Designing an antibody Fv against an SCD2-like protein

The target is the coiled-coil domain-containing protein SCD2-like, from Mesangiospermae.

Target sequence: MKSPGDSKYMEAFELGQEESDDVFFKEAWLIYFWRRAKVHGVEEDIAEERLQFWISRSGQTPTSHDAVDVERGLIELRKLGIEQQLWEASRKEVEQASSAHIGNDVAETDSP

Starting Fv, numbered sequentially along each chain: VH: QVQLQESGPGLVKPSETLSLTCTVSGFSIDRNFWHWVRQAPGKGLEWLGVIIFFGFTDYNTPFTSRLTISVDTSKNQFSLKLSSVTAADTAVYYCARYGQRGLSHWGQGTLVTVSS VL: EIVLTQSPDFQSVTPKEKVTITCRASQSVSNLLHWYQQKPDQSPKLLIKHVSTLHSGIPSRFSGSGSGTDFTLTINSLEAEDAATYYCQQYLPYPFTFGQGTKLEIK

This is the structural model for those sequences.
């Protein structure tokens, strides 16, 4: 180890079941919202990059480093207001679907 | 140990609303993704939709106008309502939890028959 | 919507044989493809996640491979208890979709 801070950050600790489940939930949350952001055109360039990043991490056994990384990812998601923007977009889609409009609705790919 | 159990009427008349509840035990319904999947007799699995704990939902396209998924955190339950049912909605309905990087926990399933 | 097409629909198999099931997607998917096993009168069971990662408790005779649009589930020495219907599932773009299923029966 080269420095006290580096040695602490270099160690990966085995996670208990509850901690692993928390990481899995946060990963699913990040993948879910970045995918919705991509589909709805919210921060599209960032959304594509982040979606691929979190997909790549979801295939690995989680460690204490993953617990830190998912928290940082959630902070970013909230700072960019992704969840709020997607909530508002979801309400607008519901109103348009209730109005039942032919034509452009067929041209759009919506998820429920 | 996490367990999911579907409950609700096994017979629903055409044009009425199919209503099911999934009771979750051994795990908090908070901080999870909860799914409904159905399987018509002799057919494959069909994904219906998902709810996350704050009420965000996504529904499979054919169901967007008829399907509502909701959560009741005080009862540790989530529910499905499918309006305007027809015989085509006859199926075994499963609730499932997305955890451990997949649909890792499933209920036993409940058959709902749509018939006069 | 991404359509997943499995092959074959049905296969009668002998214990100890190698069995291969394919899943083809109508569009490229990332490696977010799962396999499920469903025995008669039972709920589906998660078998393989992310193309090739075995779920906890799944025997090592099961394996998965593929990428893009073409995916394969392999059973390397079939056991009698493996008689079931197998489904692939994608979850990258909504809606989540399942393949139509592949039923394996023991001769």
């Amino acid at each position: 180890m080269k420095s006290p801070g580096d040695s602490k950050y270099m160690e990966a600790f085995e996670l208990g079941q509850e901690e692993s489940d928390d990481v899995f939930f946060k990963e699913a949350w990040l993948i879910y919202f970045w995918r919705r952001a991509k589909v709805h055109g919210v921060e599209e360039d960032i959304a594509e990059e982040r979606l691929q990043f979190w997909i790549s991490r979801s295939g690995q056994t989680p460690t204490s480093h993953d617990a830190v990384d998912v928290e940082r990812g959630l902070i970013e998601l909230r700072k960019l207001g992704i969840e709020q923007q997607l909530w508002e977009a979801s309400r607008k889609e519901v109103e348009q679907a209730s109005s039942a409009h032919i034509g452009n609705d067929v041209a759009e790919t919506d998820s429920p | 140990q996490v367990q999911l159990q579907e409950s609700g009427p096994g017979l629903v008349k055409p044009s009425e609303t199919l209503s099911l509840t999934c009771t979750v035990s051994g795990f908090s319904i908070d901080r999870n993704f909860w799914h409904w999947v159905r399987q018509a007799p002799g057919k494959g699995l069909e994904w219906l939709g998902v709810i996350i704990f704050f009420g965000f939902t996504d529904y499979n396209t054919p169901f967007t106008s008829r399907l509502t998924i909701s959560v009741d955190t005080s009862k540790n339950q989530f529910s499905l309502k499918l309006s305007s049912v027809t015989a085509a909605d006859t199926a075994v309905y499963y609730c499932a939890r997305y955890g451990q990087r997949g649909l890792s926990h499933w209920g036993q399933g409940t058959l709902v028959t749509v018939s006069s | 919507e991404i359509v997943l097409t499995q092959s074959p629909d049905f296969q009668s198999v002998t214990p100890k044989e190698k069995v291969t099931i394919t899943c083809r997607a109508s569009q490229s998917v990332s490696n977010l493809l799962h396999w499920y096993q469903q025995k008669p009168d039972q709920s589906p069971k998660l078998l393989i996640k992310h193309v090739s990662t075995l779920h906890s408790g799944i025997p090592s005779r099961f394996s998965g491979s593929g990428s893009g649009t073409d995916f394969t589930l392999t059973i390397n020495s079939l056991e009698a208890e493996d008689a079931a219907t197998y489904y692939c599932q994608q979850y990258l773009p909504y809606p989540f979709t399942f393949g139509q299923g592949t039923k394996l029966e023991i001769k």

All structures and binding effects here are model predictions, and experiments might show something different.

Problem: The first candidate carries VH p.Phe53Tyr/p.Phe54Pro. Both phenylalanines rest on target Trp29, and VH Phe53 also meets target Phe25. How is it predicted to fare against the starting design?

Solution: It fares better and becomes the incumbent, the design on which later candidates build. VH Pro54 keeps the contact with target Trp29, while VH Tyr53 only grazes it. These contacts do not explain the gain, and neither substitution can be credited alone.

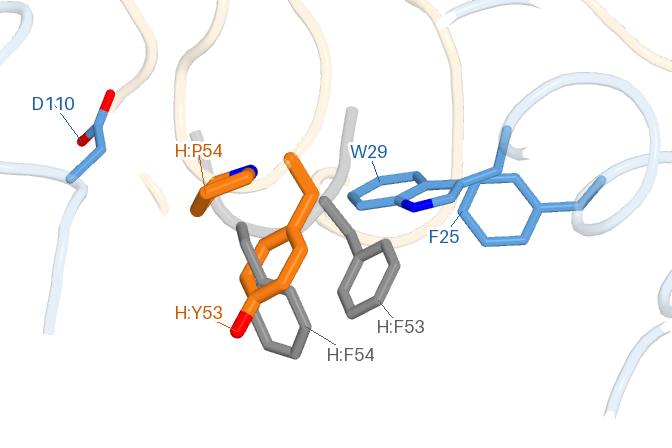
VH p.Phe53Tyr/p.Phe54Pro near target Phe25 and Trp29, with old side chains gray, new ones orange and target residues blue. Here and below, any dashes link polar atoms that lie close in one sampled model; only those that persist from model to model count as bonds in the text.

Problem: VH p.Tyr53Asp replaces the ring that grazes target Trp29. Is the predicted effect beneficial, detrimental or neutral?

Solution: Strongly detrimental. VH Asp53 forms a salt bridge with target Arg72, but the Fv moves, parting VL Pro93 from target Arg35 and VL Tyr94 from target Tyr32. The new charge pair probably favors a poorer overall fit.

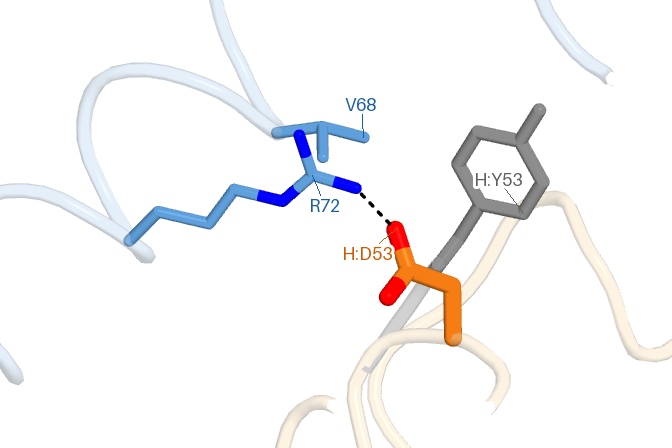
VH p.Tyr53Asp with target Val68 and Arg72, the old binder overlaid on the new pose.

Problem: VL Tyr94 lies against target Tyr32 and Arg36, hydrogen bonding to the latter. What does VL p.Tyr94Thr do to predicted affinity?

Solution: It changes little, so the incumbent stays. In a shifted pose, VL Thr94 still reaches target Tyr32, suggesting that the large ring and its hydrogen bond are dispensable.

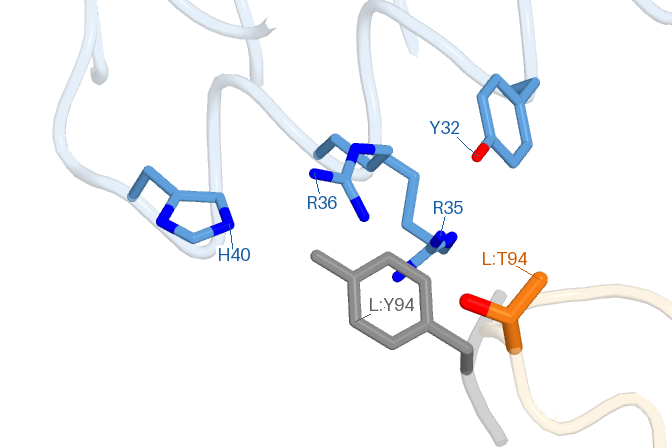
VL p.Tyr94Thr with target Tyr32, Arg35 and Arg36.

Problem: This candidate combines VH p.Tyr53Gln/p.Phe56Tyr with VL p.Pro93Glu. VH Tyr53 grazes target Trp29, VH Phe56 nestles against target Phe33, Leu86 and Trp87, and VL Pro93 holds target Arg35 through packing and a backbone hydrogen bond. How does it compare with the incumbent in the predictions?

Solution: It fares far worse. The Fv shifts, VH Gln53 meets target Trp29, and VH Tyr56 hydrogen bonds to target Glu83 but leaves Leu86 and Trp87. VL Glu93 only brushes target Arg35. Lost packing may outweigh the new polar bond, though no single substitution can be blamed.

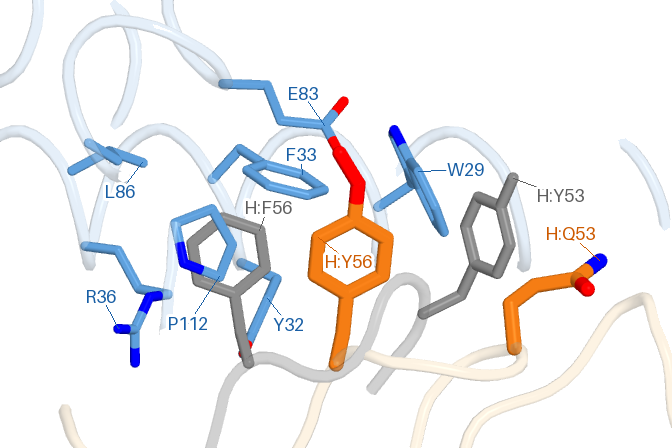
VH p.Tyr53Gln/p.Phe56Tyr with target Trp29, Phe33, Glu83 and Leu86.

Problem: VH p.Ile52Val shortens a side chain touching target Tyr32 and Phe33. Which label fits the prediction: beneficial, detrimental or neutral?

Solution: Beneficial, and this candidate becomes the incumbent. VH Val52 lies against target Trp29 and Tyr32, and VL Tyr94 gains contact with target Arg35. Valine is still branched and hydrophobic but one carbon smaller, which may let the Fv settle more comfortably on this aromatic helix.

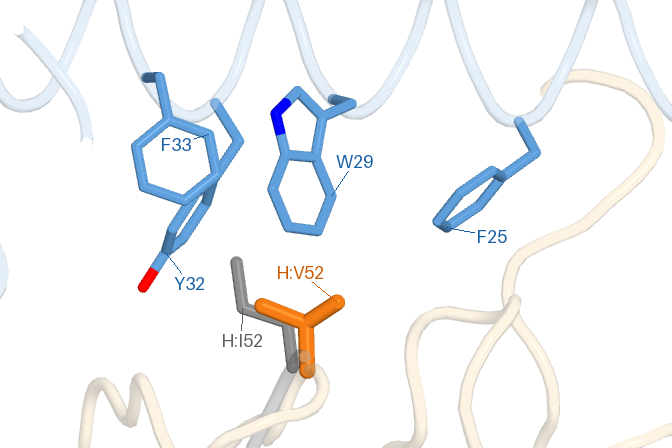
VH p.Ile52Val with target Phe25, Trp29, Tyr32 and Phe33.

Problem: VH Phe33 contacts target Phe25, Ala28, Trp29 and Tyr32; VH Phe56 contacts target Tyr32, Phe33, Arg36, Leu86 and Trp87; and VL Tyr94 contacts target Tyr32 and Arg35. What does VH p.Phe33Met/p.Phe56Tyr with VL p.Tyr94Gln do to computed affinity?

Solution: It reduces it sharply, and no reliable pose emerges. Altering three aromatic residues around target Tyr32 plausibly disrupts the core. VH p.Phe56Tyr now features in two large losses, though never alone.

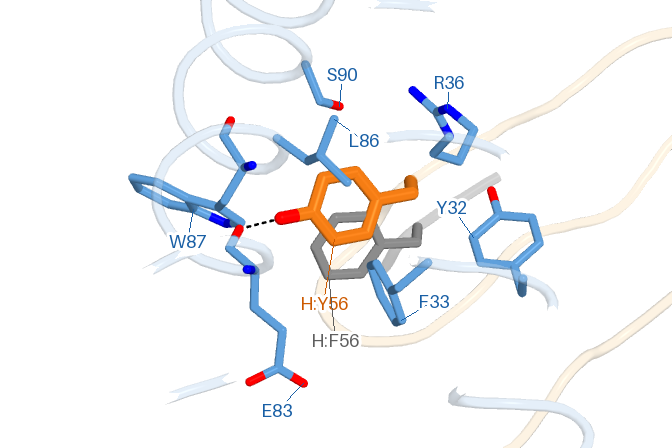
VH p.Phe56Tyr with target Tyr32, Phe33, Arg36, Leu86 and Trp87.

Problem: VH Gly55 lightly touches target Trp87. How is VH p.Gly55Asp expected to fare against the incumbent?

Solution: It fares worse. VH Asp55 makes a salt bridge with target Arg91, but VH Pro54 loses its contact with target Trp87. The loop may need glycine's small size or backbone freedom.

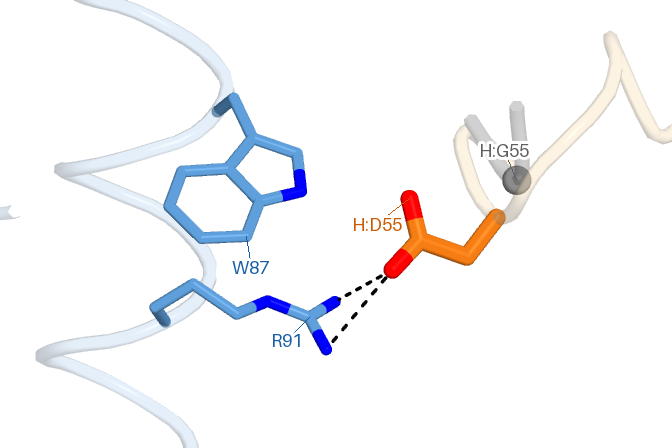
VH p.Gly55Asp with target Trp87 and Arg91.

Problem: VH Asp58 hydrogen bonds to target Tyr32 and pairs with target Arg36. Is VH p.Asp58Lys modelled as beneficial, detrimental or neutral?

Solution: Severely detrimental. The Fv cannot be placed with confidence, probably because reversing the charge turns attraction to the arginine into repulsion.

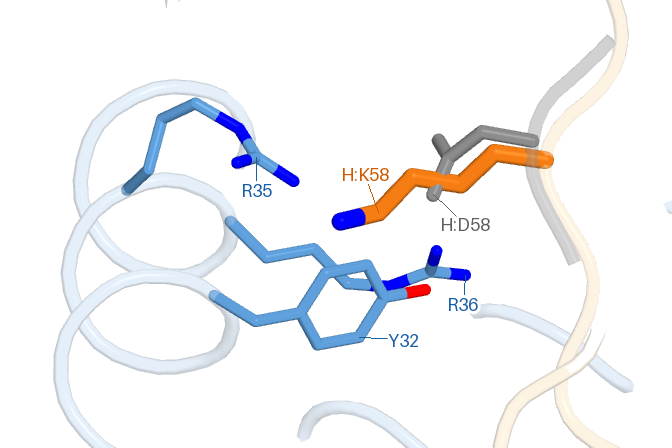
VH p.Asp58Lys overlaid on the earlier design's pose, with target Tyr32, Arg35 and Arg36.

Problem: VH p.Gly55Ser puts a small, uncharged side chain where glycine skims target Trp87. What happens to predicted affinity?

Solution: It falls steeply. VH Ser55 still skims that tryptophan, but among other changes VH Phe56 leaves target Leu86 and VH Thr57 loses a backbone hydrogen bond to target Arg36. Since serine and aspartate both hurt, loop shape is a likelier cause than charge.

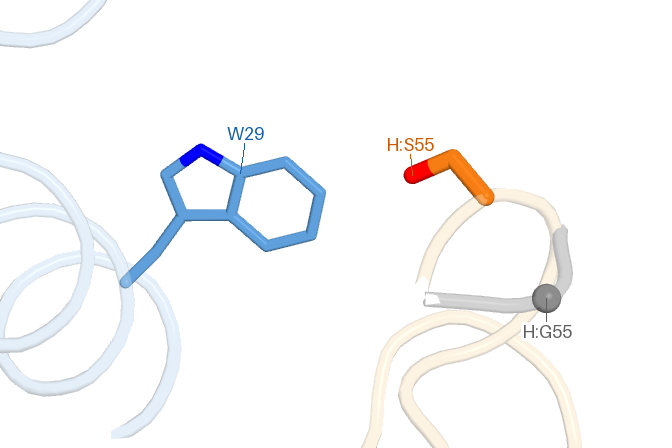
VH p.Gly55Ser with target Trp29, the old binder overlaid on the new pose.

Problem: VH Arg31 forms a salt bridge with target Asp22, while VL Asn31 brushes target Ile55, Ser58 and Gly59. How is VH p.Arg31Met with VL p.Asn31His predicted to compare with the incumbent?

Solution: It fares about equally and is not kept. In a shifted pose, VH Met31 rests on target Phe25 and Trp29, and VL His31 hydrogen bonds to target Ser58 and the backbone of target Ile55. These gains may merely offset the lost salt bridge.

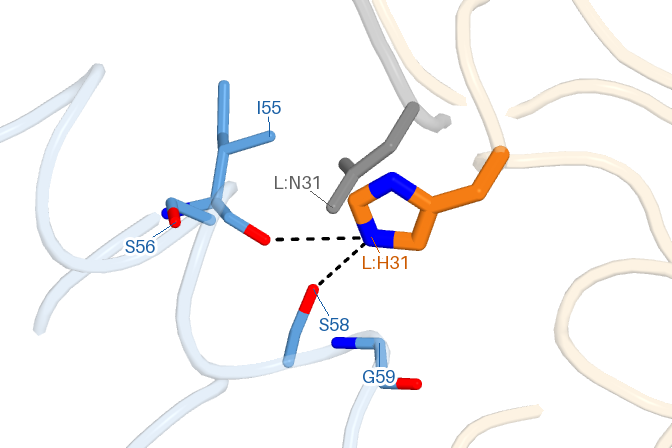
VL p.Asn31His with target Ile55, Ser58 and Gly59.

Problem: VH Pro54 leans on target Trp87, VH Gly55 grazes it, and VH Arg97 has no lasting target contact. Is the computed effect of VH p.Pro54Tyr/p.Gly55Val/p.Arg97Lys beneficial, detrimental or neutral?

Solution: Detrimental. The pose changes, VH Val55 only grazes target Trp87, and VH Tyr54 and Lys97 find no steady partner. This fits a preference for glycine at VH position 55, although losing the proline may also matter.

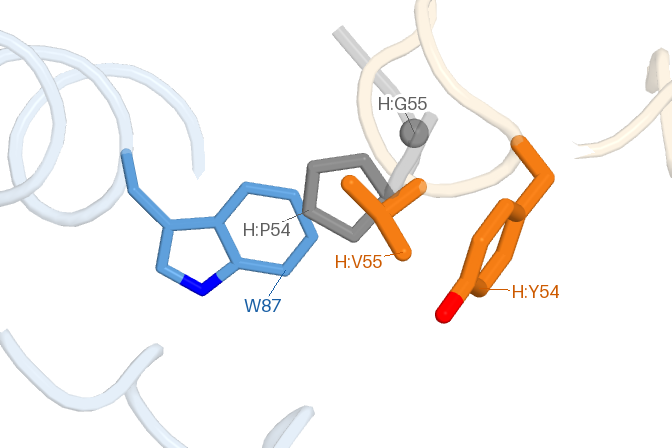
VH p.Pro54Tyr/p.Gly55Val with target Trp87.

Problem: VH Asp58 engages target Tyr32 and Arg36, VH Tyr98 covers target Ala28, and VH Ser104 has no stable target contact. What does VH p.Asp58Glu/p.Tyr98Glu/p.Ser104His do to modelled affinity?

Solution: It raises it, and all three substitutions pass into the incumbent. VH Glu58 forms salt bridges with both target Arg35 and Arg36, VH Glu98 just reaches target Ala28, and VH His104 remains unengaged. The shifted Fv gives up some packing, but VH Arg97 now pairs with target Asp21 and the VH Thr57 backbone hydrogen bonds to target Tyr32. Glutamate's longer reach toward the arginines may contribute, but it is not tested alone.

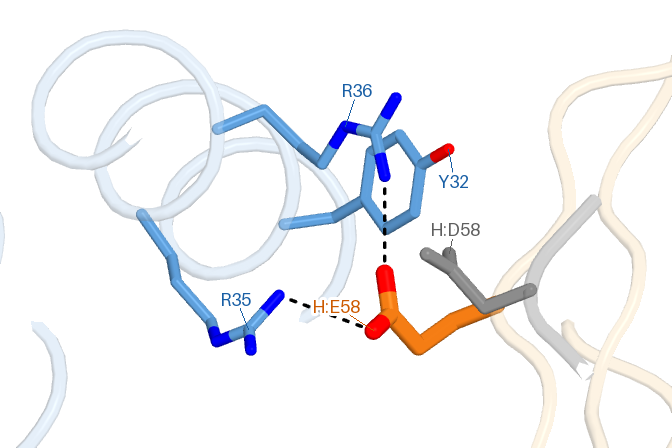
VH p.Asp58Glu with target Tyr32, Arg35 and Arg36.

Problem: VH Phe27 and Arg31 make glancing contacts with target Asp21 and Phe25, respectively. How does VH p.Phe27Tyr/p.Arg31Lys fare in the predictions?

Solution: About as well as the incumbent, which stays. VH Tyr27 hydrogen bonds to target Asp21, and VH Lys31 brushes target Phe25. The new bond may gain little because it replaces bonds to water.

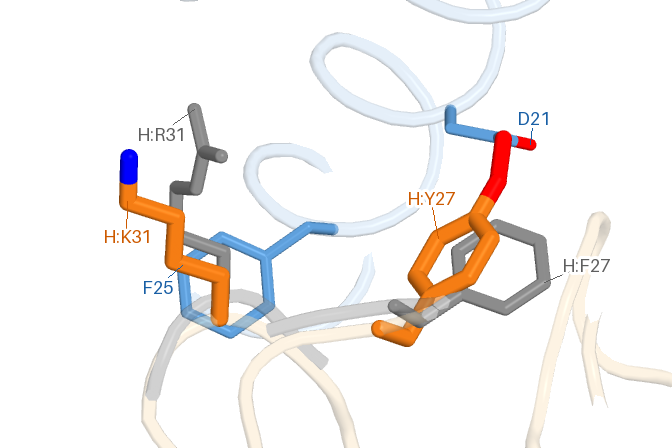
VH p.Phe27Tyr/p.Arg31Lys with target Asp21 and Phe25.

Problem: VH Phe33 sits among target Phe25, Ala28, Trp29 and Tyr32. Is VH p.Phe33Asn predicted to be beneficial, detrimental or neutral?

Solution: Highly detrimental, leaving no trustworthy pose. A small polar amide presumably cannot fill this hydrophobic patch as a ring does. The earlier loss involving methionine here is consistent with that reading.

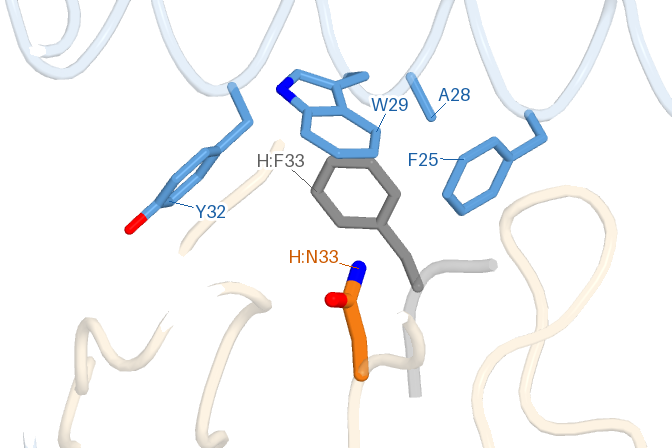
VH p.Phe33Asn with target Phe25, Ala28, Trp29 and Tyr32.

Problem: VH Asp30 skims target Phe25, and VH Glu58 pairs with target Arg35 and Arg36. What does VH p.Asp30Gly/p.Glu58Tyr do to expected affinity?

Solution: It reduces it greatly, and the placement of the Fv becomes uncertain. Losing the acid at VH position 58 is the likely cause, given the lysine result, though VH Gly30 may contribute.

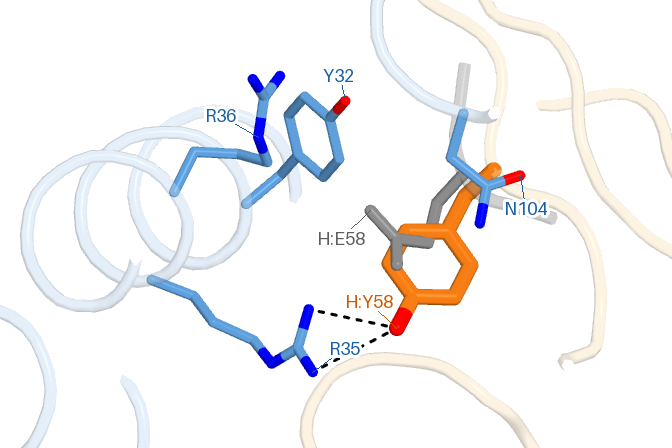
VH p.Glu58Tyr with target Tyr32, Arg35 and Arg36.

Problem: VH Tyr53 grazes target Trp29, and VH Arg97 forms a salt bridge with target Asp21. How is VH p.Tyr53Trp/p.Arg97Asn predicted to fare against the incumbent?

Solution: About equally, so it is not carried forward. VH Trp53 keeps the faint contact, while VH Asn97 has no steady partner. The salt bridge appears expendable, unless the larger ring compensates for it.

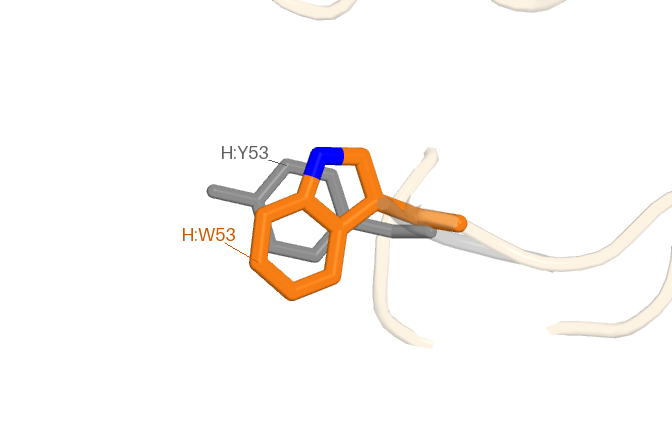
VH p.Tyr53Trp, with no target residue near enough to be drawn.

Problem: VH Phe27 brushes target Asp21, and VL Tyr94 rests on target Tyr32 and Arg35. Is VH p.Phe27Arg with VL p.Tyr94Asp computed to be beneficial, detrimental or neutral?

Solution: Neutral, and the incumbent stays. As the pose shifts, VH Arg27 takes over the salt bridge to target Asp21 from VH Arg97, and VL Asp94 only skims target Arg35. One charge pair seems to replace another, and the VL ring again looks optional.

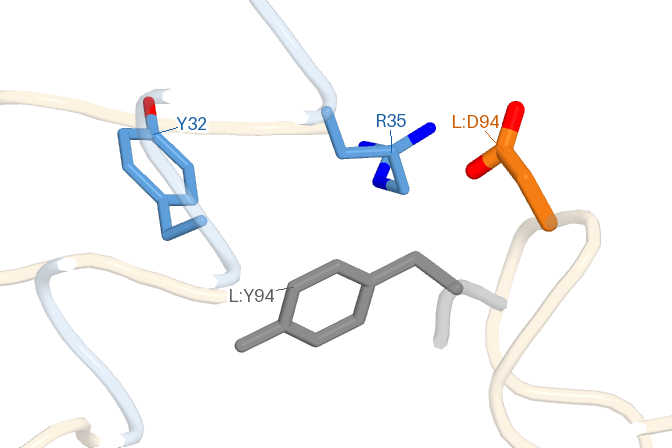
VL p.Tyr94Asp with target Tyr32 and Arg35.

The best design overall carries VH p.Ile52Val/p.Phe53Tyr/p.Phe54Pro/p.Asp58Glu/p.Tyr98Glu/p.Ser104His with an unchanged VL. It is predicted to be far better than the start, and its interface is modelled with confidence.

Final sequence: VH: QVQLQESGPGLVKPSETLSLTCTVSGFSIDRNFWHWVRQAPGKGLEWLGVIVYPGFTEYNTPFTSRLTISVDTSKNQFSLKLSSVTAADTAVYYCAREGQRGLHHWGQGTLVTVSS VL: EIVLTQSPDFQSVTPKEKVTITCRASQSVSNLLHWYQQKPDQSPKLLIKHVSTLHSGIPSRFSGSGSGTDFTLTINSLEAEDAATYYCQQYLPYPFTFGQGTKLEIK

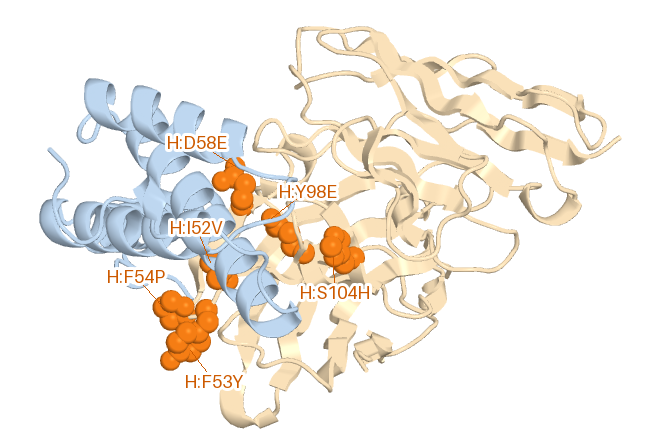
The final complex, with the target pale blue, the binder pale orange and side chains that differ from the start as orange spheres.

Against this target, the predictions favor a hydrophobic core beside an acidic anchor. The core uses phenylalanine at VH position 33 against target Phe25, Ala28, Trp29 and Tyr32, a compact valine at VH position 52, and VH Phe56 against target Tyr32, Phe33 and Trp87. The anchor is an acid at VH position 58, where glutamate reaches both target Arg35 and Arg36. Glycine is favored at VH position 55, and an aromatic residue seems to suit VH position 53. VH Gln100 and Arg101 and VL Leu32, His50, Leu92 and Pro93 extend the interface over the region around target Ile31, Ile55 and Gly59, though their preferences are largely untested.

The predictions argue against a small polar residue at VH position 33, loss of the acid at VH position 58, aspartate at VH position 53 and replacement of VH Gly55, and less certainly against tyrosine at VH position 56. VH positions 27, 31 and 97 and VL positions 31 and 94 appear more tolerant. A new salt bridge or hydrogen bond does not by itself promise better predicted binding, especially when it comes at the cost of existing packing.